Engineer: The target is an Sm domain-containing protein: MGMEMSEEEKSASKPTSPQFIPKFKGKKVVIRLISGGQPVIGTIESFNPYEILLQTAKGQLLVFKHAIATMEVSDEPRGYKPGT

The starting minibinder is: SILRDLFAAAREANFVALAKGAPEDPTMPLTPKGVERHFRKFRPYLRDEPELARRFERARRRFIASQ

In silico complex, binder last:
Amino acid sequence: MGMEMSEEEKSASKPTSPQFIPKFKGKKVVIRLISGGQPVIGTIESFNPYEILLQTAKGQLLVFKHAIATMEVSDEPRGYKPGT
Amino acid sequence: SILRDLFAAAREANFVALAKGAPEDPTMPLTPKGVERHFRKFRPYLRDEPELARRFERARRRFIASQ
């Protein structure tokens, strides 16, 4: 069982942002807030410099980036092909 | 857009209210209930900012109507 990182990123004509936006869209994350409490778990739907829009089990949730203590990104390798 | 205006107003309301000692509210569920709760929590801290409060209320109403 090898791991394979063969997925090609979208290239060339995109606007350039030094942010990690294209790499994390669609990824599952666990967000721990500075205020504490339960972690926020969901899939990154979109974001801007100030906020992240998550799709969670309870629906869409806007998370303000200044309130984030940590963010764990879960990334299943695409090497086993898309499919549930 | 409706969501962009809501996000901008919520961000500014959050920032202003926290600077005045409001409890932290780091997330806003994008539902009528969640947006209403977020606005209600910050409204007392926005009395010095009536234009921002009106903008947040307008954005809230547009979002709820779009649901």
């Amino acid at each position: 069982m090898g791991m394979e990182m063969s997925e090609e990123e979208k290239s060339a004509s995109k606007p350039t942002s030094p942010q990690f936006i294209p790499k994390f869209k669609g990824k599952k994350v666990v967000i721990r807030l500075i205020s504490g409490g339960q972690p926020v778990i969901g899939t990154i739907e979109s974001f801007n410099p100030y906020e992240i829009l998550l799709q969670t089990a309870k629906g869409q949730l806007l998370v303000f980036k200044h309130a984030i203590a940590t963010m764990e990104v879960s990334d299943e390798p695409r090497g086993y092909k898309p499919g549930t | 857009s409706i969501l962009r205006d809501l996000f901008a107003a919520a961000r500014e309301a959050n920032f202003v209210a926290l600077a005045k000692g409001a409890p932290e509210d780091p997330t806003m569920p994008l539902t009528p209930k969640g947006v209403e709760r977020h606005f209600r929590k910050f409204r007392p801290y926005l009395r010095d900012e009536p234009e921002l409060a009106r903008r947040f209320e307008r954005a809230r109403r547009r979002f709820i109507a779009s649901q």

Analyst: All structures and outcomes here are computed predictions, not measurements, and real binding may differ.

Engineer: What does N14F, in the binder's first helix, do?

Analyst: Predicted binding is about the same, so the starting design remains the incumbent. N14 only grazes target F64 and H66. The phenylalanine variant cannot be placed reliably on the target, so there is no telling what its ring touches.

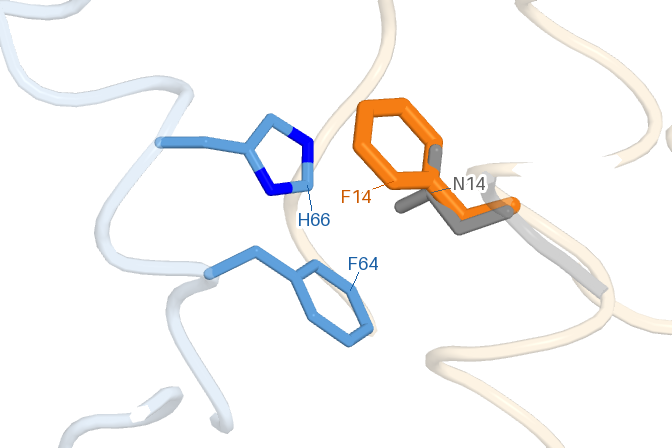
N14F is overlaid on the earlier pose, with the old side chain gray, the new one orange, and target F64 and H66 blue. Dashes in these pictures mark polar contacts in a single prediction; the text follows the consensus of the predictions, so the two can differ.

Engineer: And M28R, in the binder's strand?

Analyst: That is a predicted loss. M28 forms a backbone hydrogen bond with target L62 and also rests against it, while the arginine variant has no dependable pose. A charged group probably suits this hydrophobic spot less well than methionine.

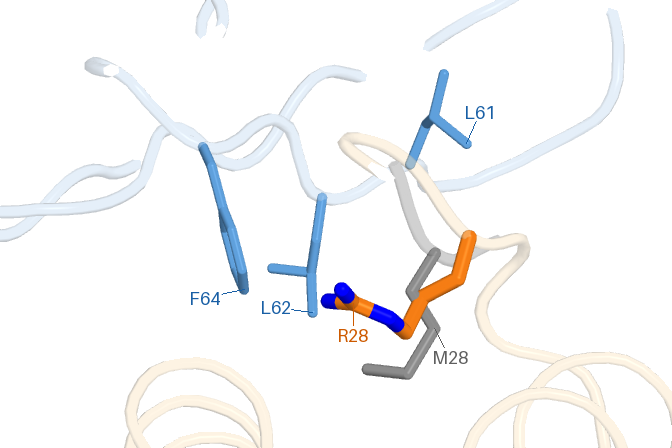
M28R is shown beside target L61, L62 and F64.

Engineer: How about P26A+L30R, in the loops flanking that strand?

Analyst: The pair underperforms in silico. Binder P26 touches target L33 and bonds to the F64 backbone, while binder L30 touches target L53 and Q60 and bonds to the Q60 backbone. The variant's placement is uncertain, and neither change can be blamed alone.

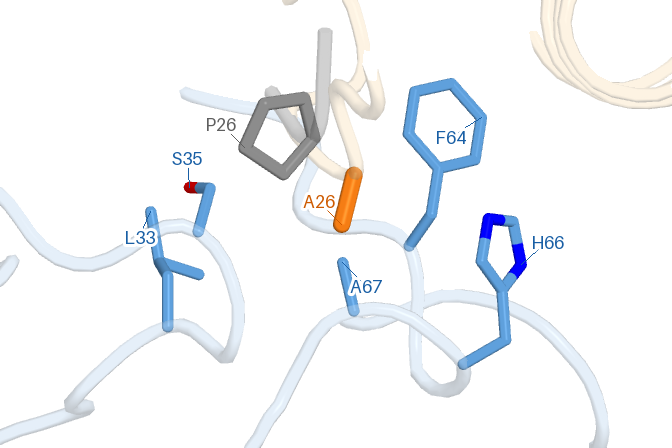
P26A is overlaid on the earlier pose near target L33, F64 and A67.

Engineer: What happens with N14L?

Analyst: It brings a large predicted gain and becomes the incumbent. Where asparagine only brushed the target, leucine packs against F64. Binder E24 also gains a hydrogen bond to target H66, although binder A10 loses its contact with F64. A branched hydrophobic side chain plausibly covers that aromatic ring better than a polar amide, and shape seems to matter too, since phenylalanine gave no such benefit.

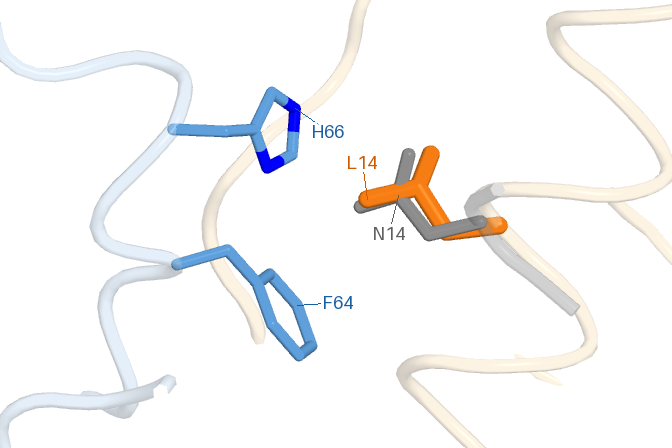
N14L is shown with target F64 and H66.

Engineer: From there, what does R11A+L14K do in the first helix?

Analyst: Predicted binding is far weaker. Binder R11 lies against target Y50, E51 and F64 and forms a salt bridge with E51, while binder L14 covers F64. No reliable pose emerges for the variant. Alanine cannot make the salt bridge and lysine brings charge to a hydrophobic contact, so either could be costly.

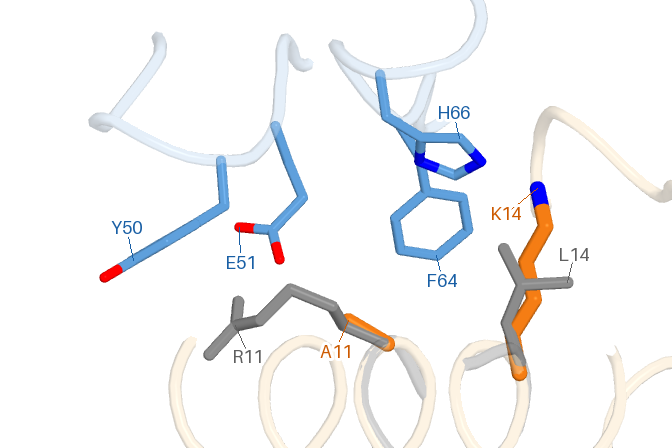
R11A+L14K is overlaid on the earlier pose beside target Y50, E51, F64 and H66.

Engineer: And F7R, earlier in the same helix?

Analyst: A large predicted loss follows. Binder F7 sits against target L62, and with arginine there the binder has no convincing placement. The likely cause is the exchange of a nonpolar ring for a charge next to a leucine.

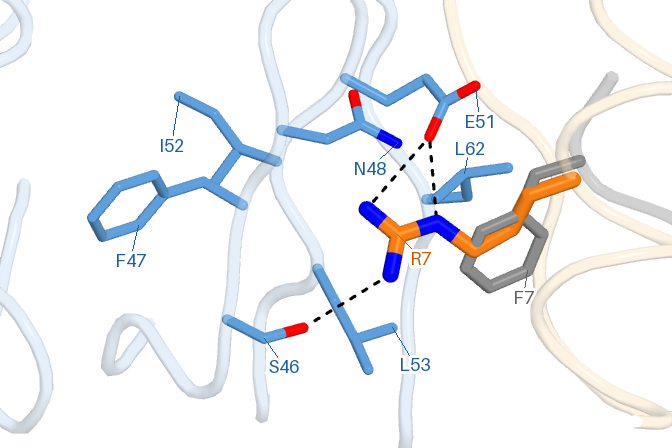
F7R is shown with target residues including E51, L53 and L62.

Engineer: What about D25A+P26G, in the loop before the binder's strand?

Analyst: It outperforms the incumbent in silico, so both changes carry forward with N14L. D25 had no stable target contact, whereas A25 lightly brushes target F64, H66 and A67. G26 gives up proline's packing against target L33 and A67 but keeps the backbone hydrogen bond to F64. That target residue gains a contact with binder M28 and loses one with binder R11. A more flexible, less charged loop may settle better, but the two effects cannot be separated.

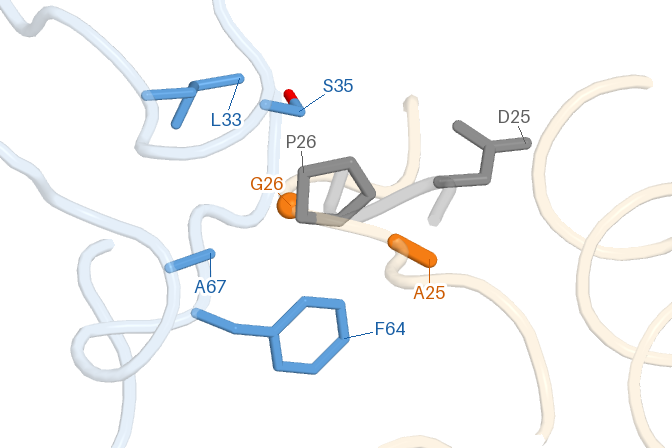
D25A+P26G is shown with target L33, S35, F64 and A67.

Engineer: How does L18Y+A25W fare, in the first helix and that loop?

Analyst: It underperforms by a wide margin in silico. L18 leans on target H66, but Y18 makes no lasting contact, and W25 only skims target F64. Binder T27 picks up target L33, while the bond from binder E24 to H66 disappears. One or both rings may be too bulky here.

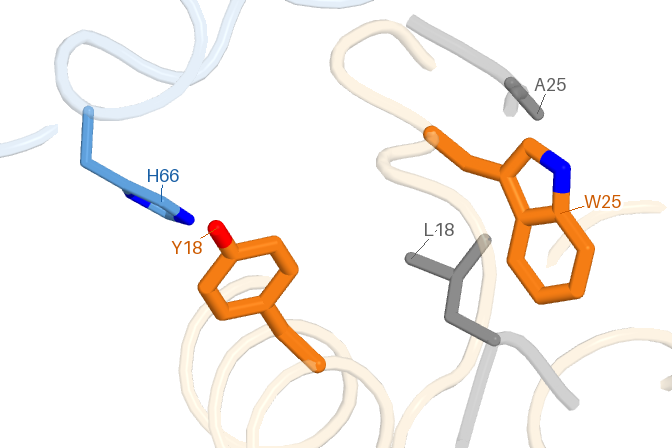
L18Y+A25W is shown beside target H66.

Engineer: And F42Y+A53L, in the binder's second and third helices?

Analyst: Predicted binding is essentially unchanged, and the incumbent stays. Neither position holds a contact with the target before or after, which fits the lack of effect.

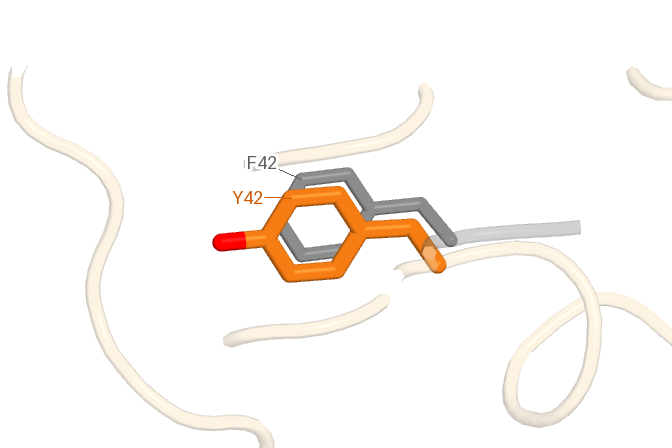
F42Y is shown with no target residue near enough to draw.

Engineer: What comes of G26P+T27V, where the binder's loop enters its strand?

Analyst: The result is a large predicted loss. Proline keeps the backbone bond to target F64 and touches L33 again, and valine meets target L61 and V63 just as threonine did. Binder M28, however, loses its contact with F64. The contacts explain little of so big a drop; a stiffer loop or the missing threonine hydroxyl could contribute.

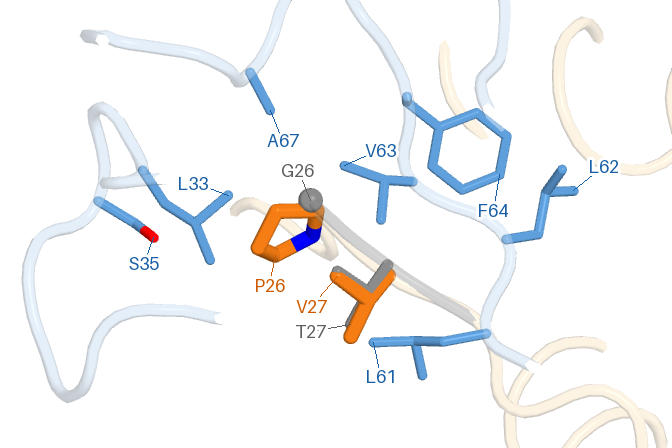
G26P+T27V is shown with target residues including L33, L61, V63 and F64.

Engineer: What does M28G do?

Analyst: It makes predicted binding much weaker. In the incumbent, M28 packs against target L62 and F64 and pairs with the L62 backbone. The variant has no trustworthy pose. Glycine removes the side chain and tends to loosen strands, so this step and M28R both suggest that the position needs hydrophobic bulk.

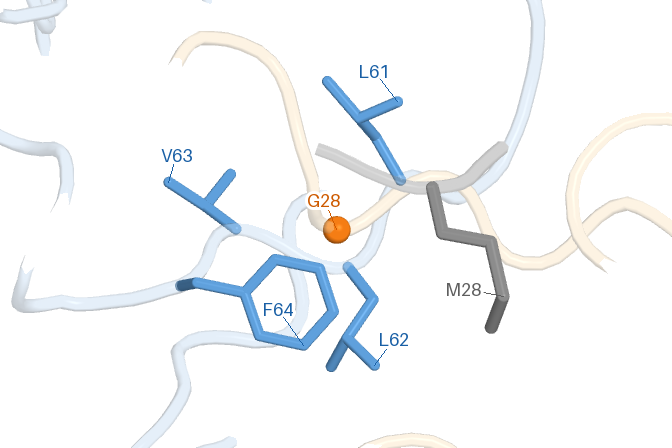
M28G is overlaid on the earlier pose along target L61, L62, V63 and F64.

Engineer: How about R11K in the first helix?

Analyst: Lysine underperforms in silico. R11 contacts target Y50 and forms a salt bridge with E51. K11 keeps Y50 and touches target F64, but no longer engages E51. Positive charge alone appears insufficient, perhaps because arginine's longer reach and broad guanidinium group suit this carboxylate.

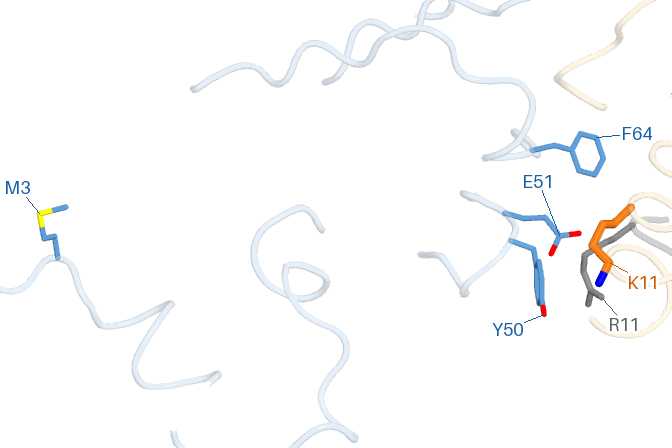
R11K is shown with target M3, Y50, E51 and F64.

Engineer: And F7L+A25L?

Analyst: Together they give a large predicted loss. F7 spans target L53 and L62 in the incumbent, while L7 reaches only L62. L25 just grazes target F64, without alanine's light touches on H66 and A67. Binder T27 gains target L33, but binder E24 and M28 lose their links to H66 and F64, respectively. Reduced coverage, a displaced loop or both may be responsible.

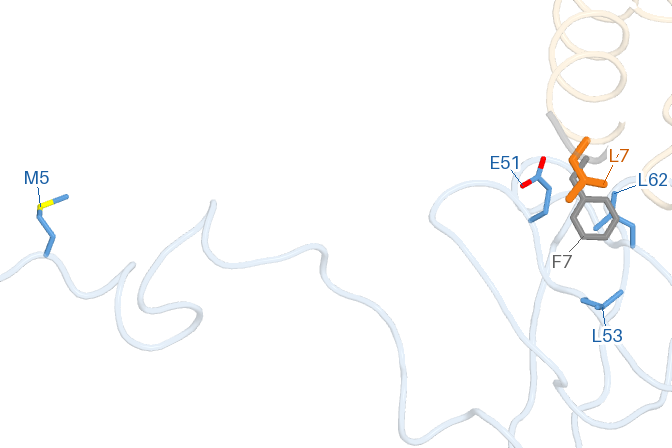
F7L is shown with target M5, E51, L53 and L62.

Engineer: What about F7Q+L14S, both in the first helix?

Analyst: Predicted binding is weaker. Q7 retains target L62 but not L53. S14 still touches target F64 and swaps leucine's packing on H66 for a hydrogen bond. Binder A10 and R11 gain F64, and binder T27 gains target L33. Meanwhile binder E24 loses its H66 bond, and binder M28 stops packing against L62 and F64. The new contacts apparently do not repay the lost hydrophobic fit.

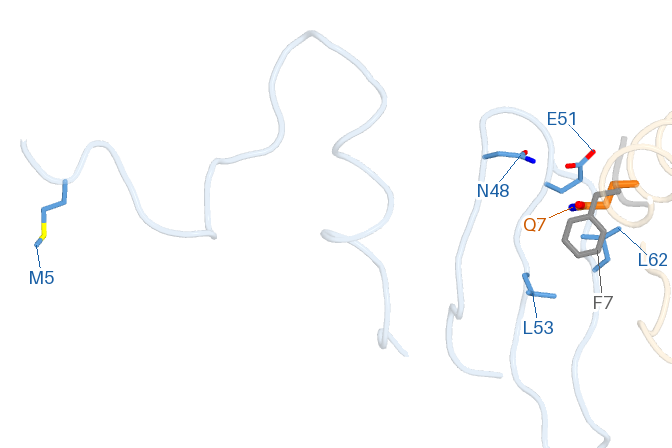
F7Q is shown with target residues including E51, L53 and L62.

Engineer: How does P29K, in the binder's strand, compare?

Analyst: It comes out level in silico and is not kept. Lysine lies against target L61 as proline does, presumably using the nonpolar stem of its side chain, so this position seems to have some tolerance.

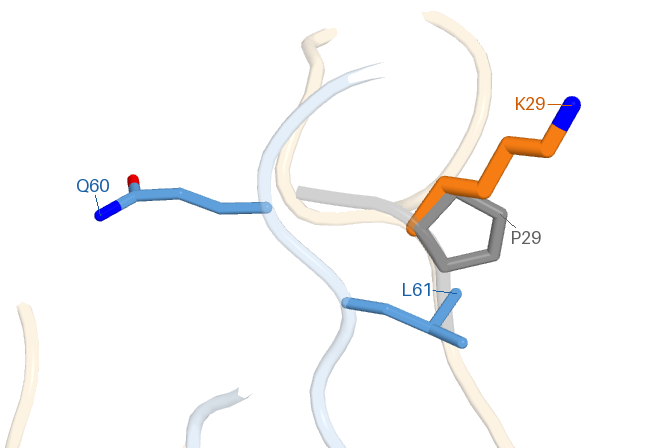
P29K is shown beside target Q60 and L61.

Engineer: And F7W+L30Q?

Analyst: The predicted loss is large. Binder F7 covers target L53 and L62, and binder L30 both touches target Q60 and bonds to its backbone. The variant cannot be positioned with confidence. Tryptophan may be too big or glutamine too polar, but this step does not tell them apart.

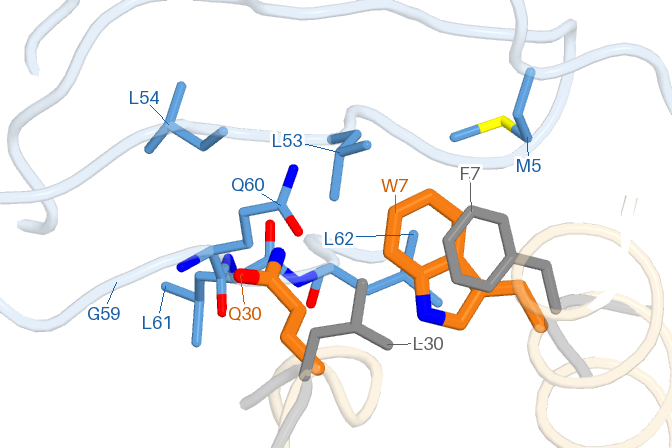
F7W+L30Q is overlaid on the earlier pose near target L53, Q60 and L62.

Engineer: What does L14F do on this incumbent?

Analyst: It underperforms heavily in silico. L14 now contacts both target F64 and H66, whereas phenylalanine keeps only F64. Binder E24 loses its bond to H66 and binder M28 comes off F64, though binder T27 gains target L33. Taken with N14F, this suggests that the site suits leucine's shape better than a larger, flat ring.

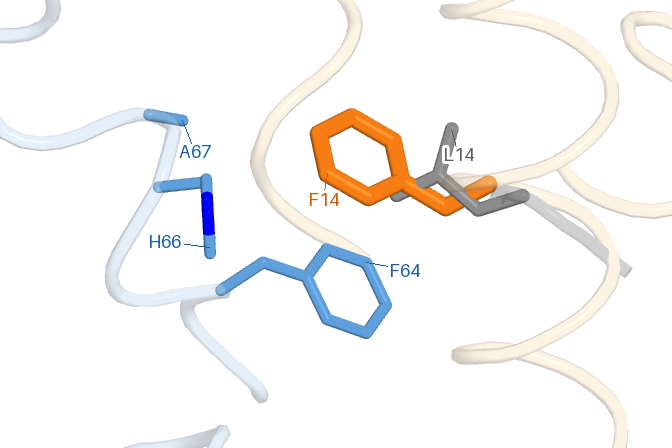
L14F is shown with target F64, H66 and A67.

Engineer: How about G26W+L30S, on either side of the binder's strand?

Analyst: Predicted binding is far weaker. G26 and L30 hold the ends of that segment through backbone bonds to target F64 and Q60, and the variant finds no reliable placement. Tryptophan might crowd the loop and serine offers less packing surface, but neither change is tested alone.

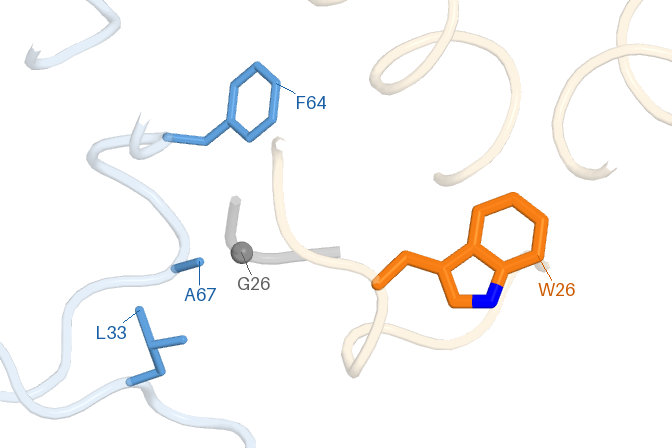
G26W is overlaid on the earlier pose beside target L33, F64 and A67.

Engineer: And F7Y+H38D, in the binder's first and second helices?

Analyst: That pair is a large predicted loss. Y7 keeps target L62 but loses L53, and D38 gives up histidine's contact with target F64. Binder R11 no longer packs against target E51, and binder L14 and E24 lose their links to target H66. New contacts from binder R11, T27 and L30 to target F64, L33 and L62, respectively, do not compensate. Both changes add polarity beside hydrophobic target residues, which may explain the drop.

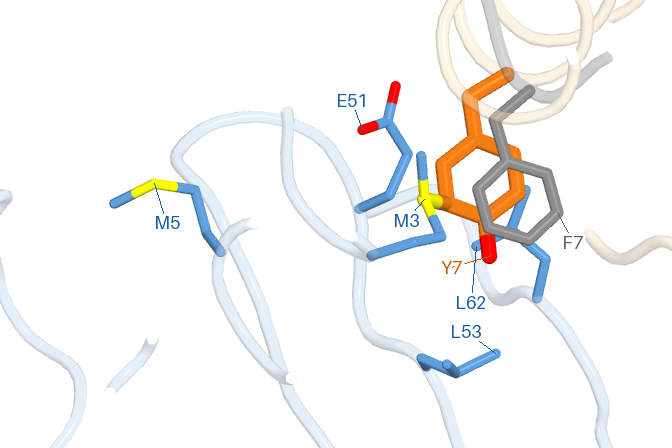
F7Y is shown with target residues including E51, L53 and L62.

Engineer: Which design is best overall?

Analyst: The one carrying N14L+D25A+P26G, which has a confidently modelled interface and far stronger predicted binding than the start: SILRDLFAAAREALFVALAKGAPEAGTMPLTPKGVERHFRKFRPYLRDEPELARRFERARRRFIASQ

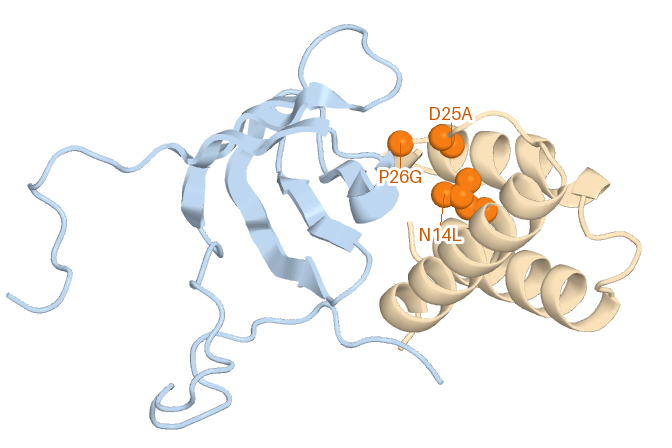
The final complex shows the target in pale blue and the binder in pale orange, with side chains that differ from the start as orange spheres.

Engineer: So what does this target want from a binder?

Analyst: The predictions favor a short segment that pairs with the target's strand, with backbone hydrogen bonds from binder G26, M28 and L30 to target F64, L62 and Q60. Alongside, binder T27 packs against target L61 and V63, and position 29 accepts proline or lysine.

They also favor well-fitted hydrophobic cover: phenylalanine at binder position 7 over target L53 and L62, leucine at 14 against F64 and H66, and methionine at 28 across L62 and F64. Arginine is preferred at binder position 11, where it meets target Y50 and forms the E51 salt bridge. Binder L18 and E24 at target H66, and binder H38 at F64, complete the modelled interface, though none is tested alone. Small residues at binder positions 25 and 26 are favored as a pair.

The predictions argue against arginine at binder position 7 or 28, glycine at 28, lysine at 11 and phenylalanine in place of L14. Bulk at 25 or 26 and polar replacements for L30 also look unfavorable, although that evidence comes only from combined changes.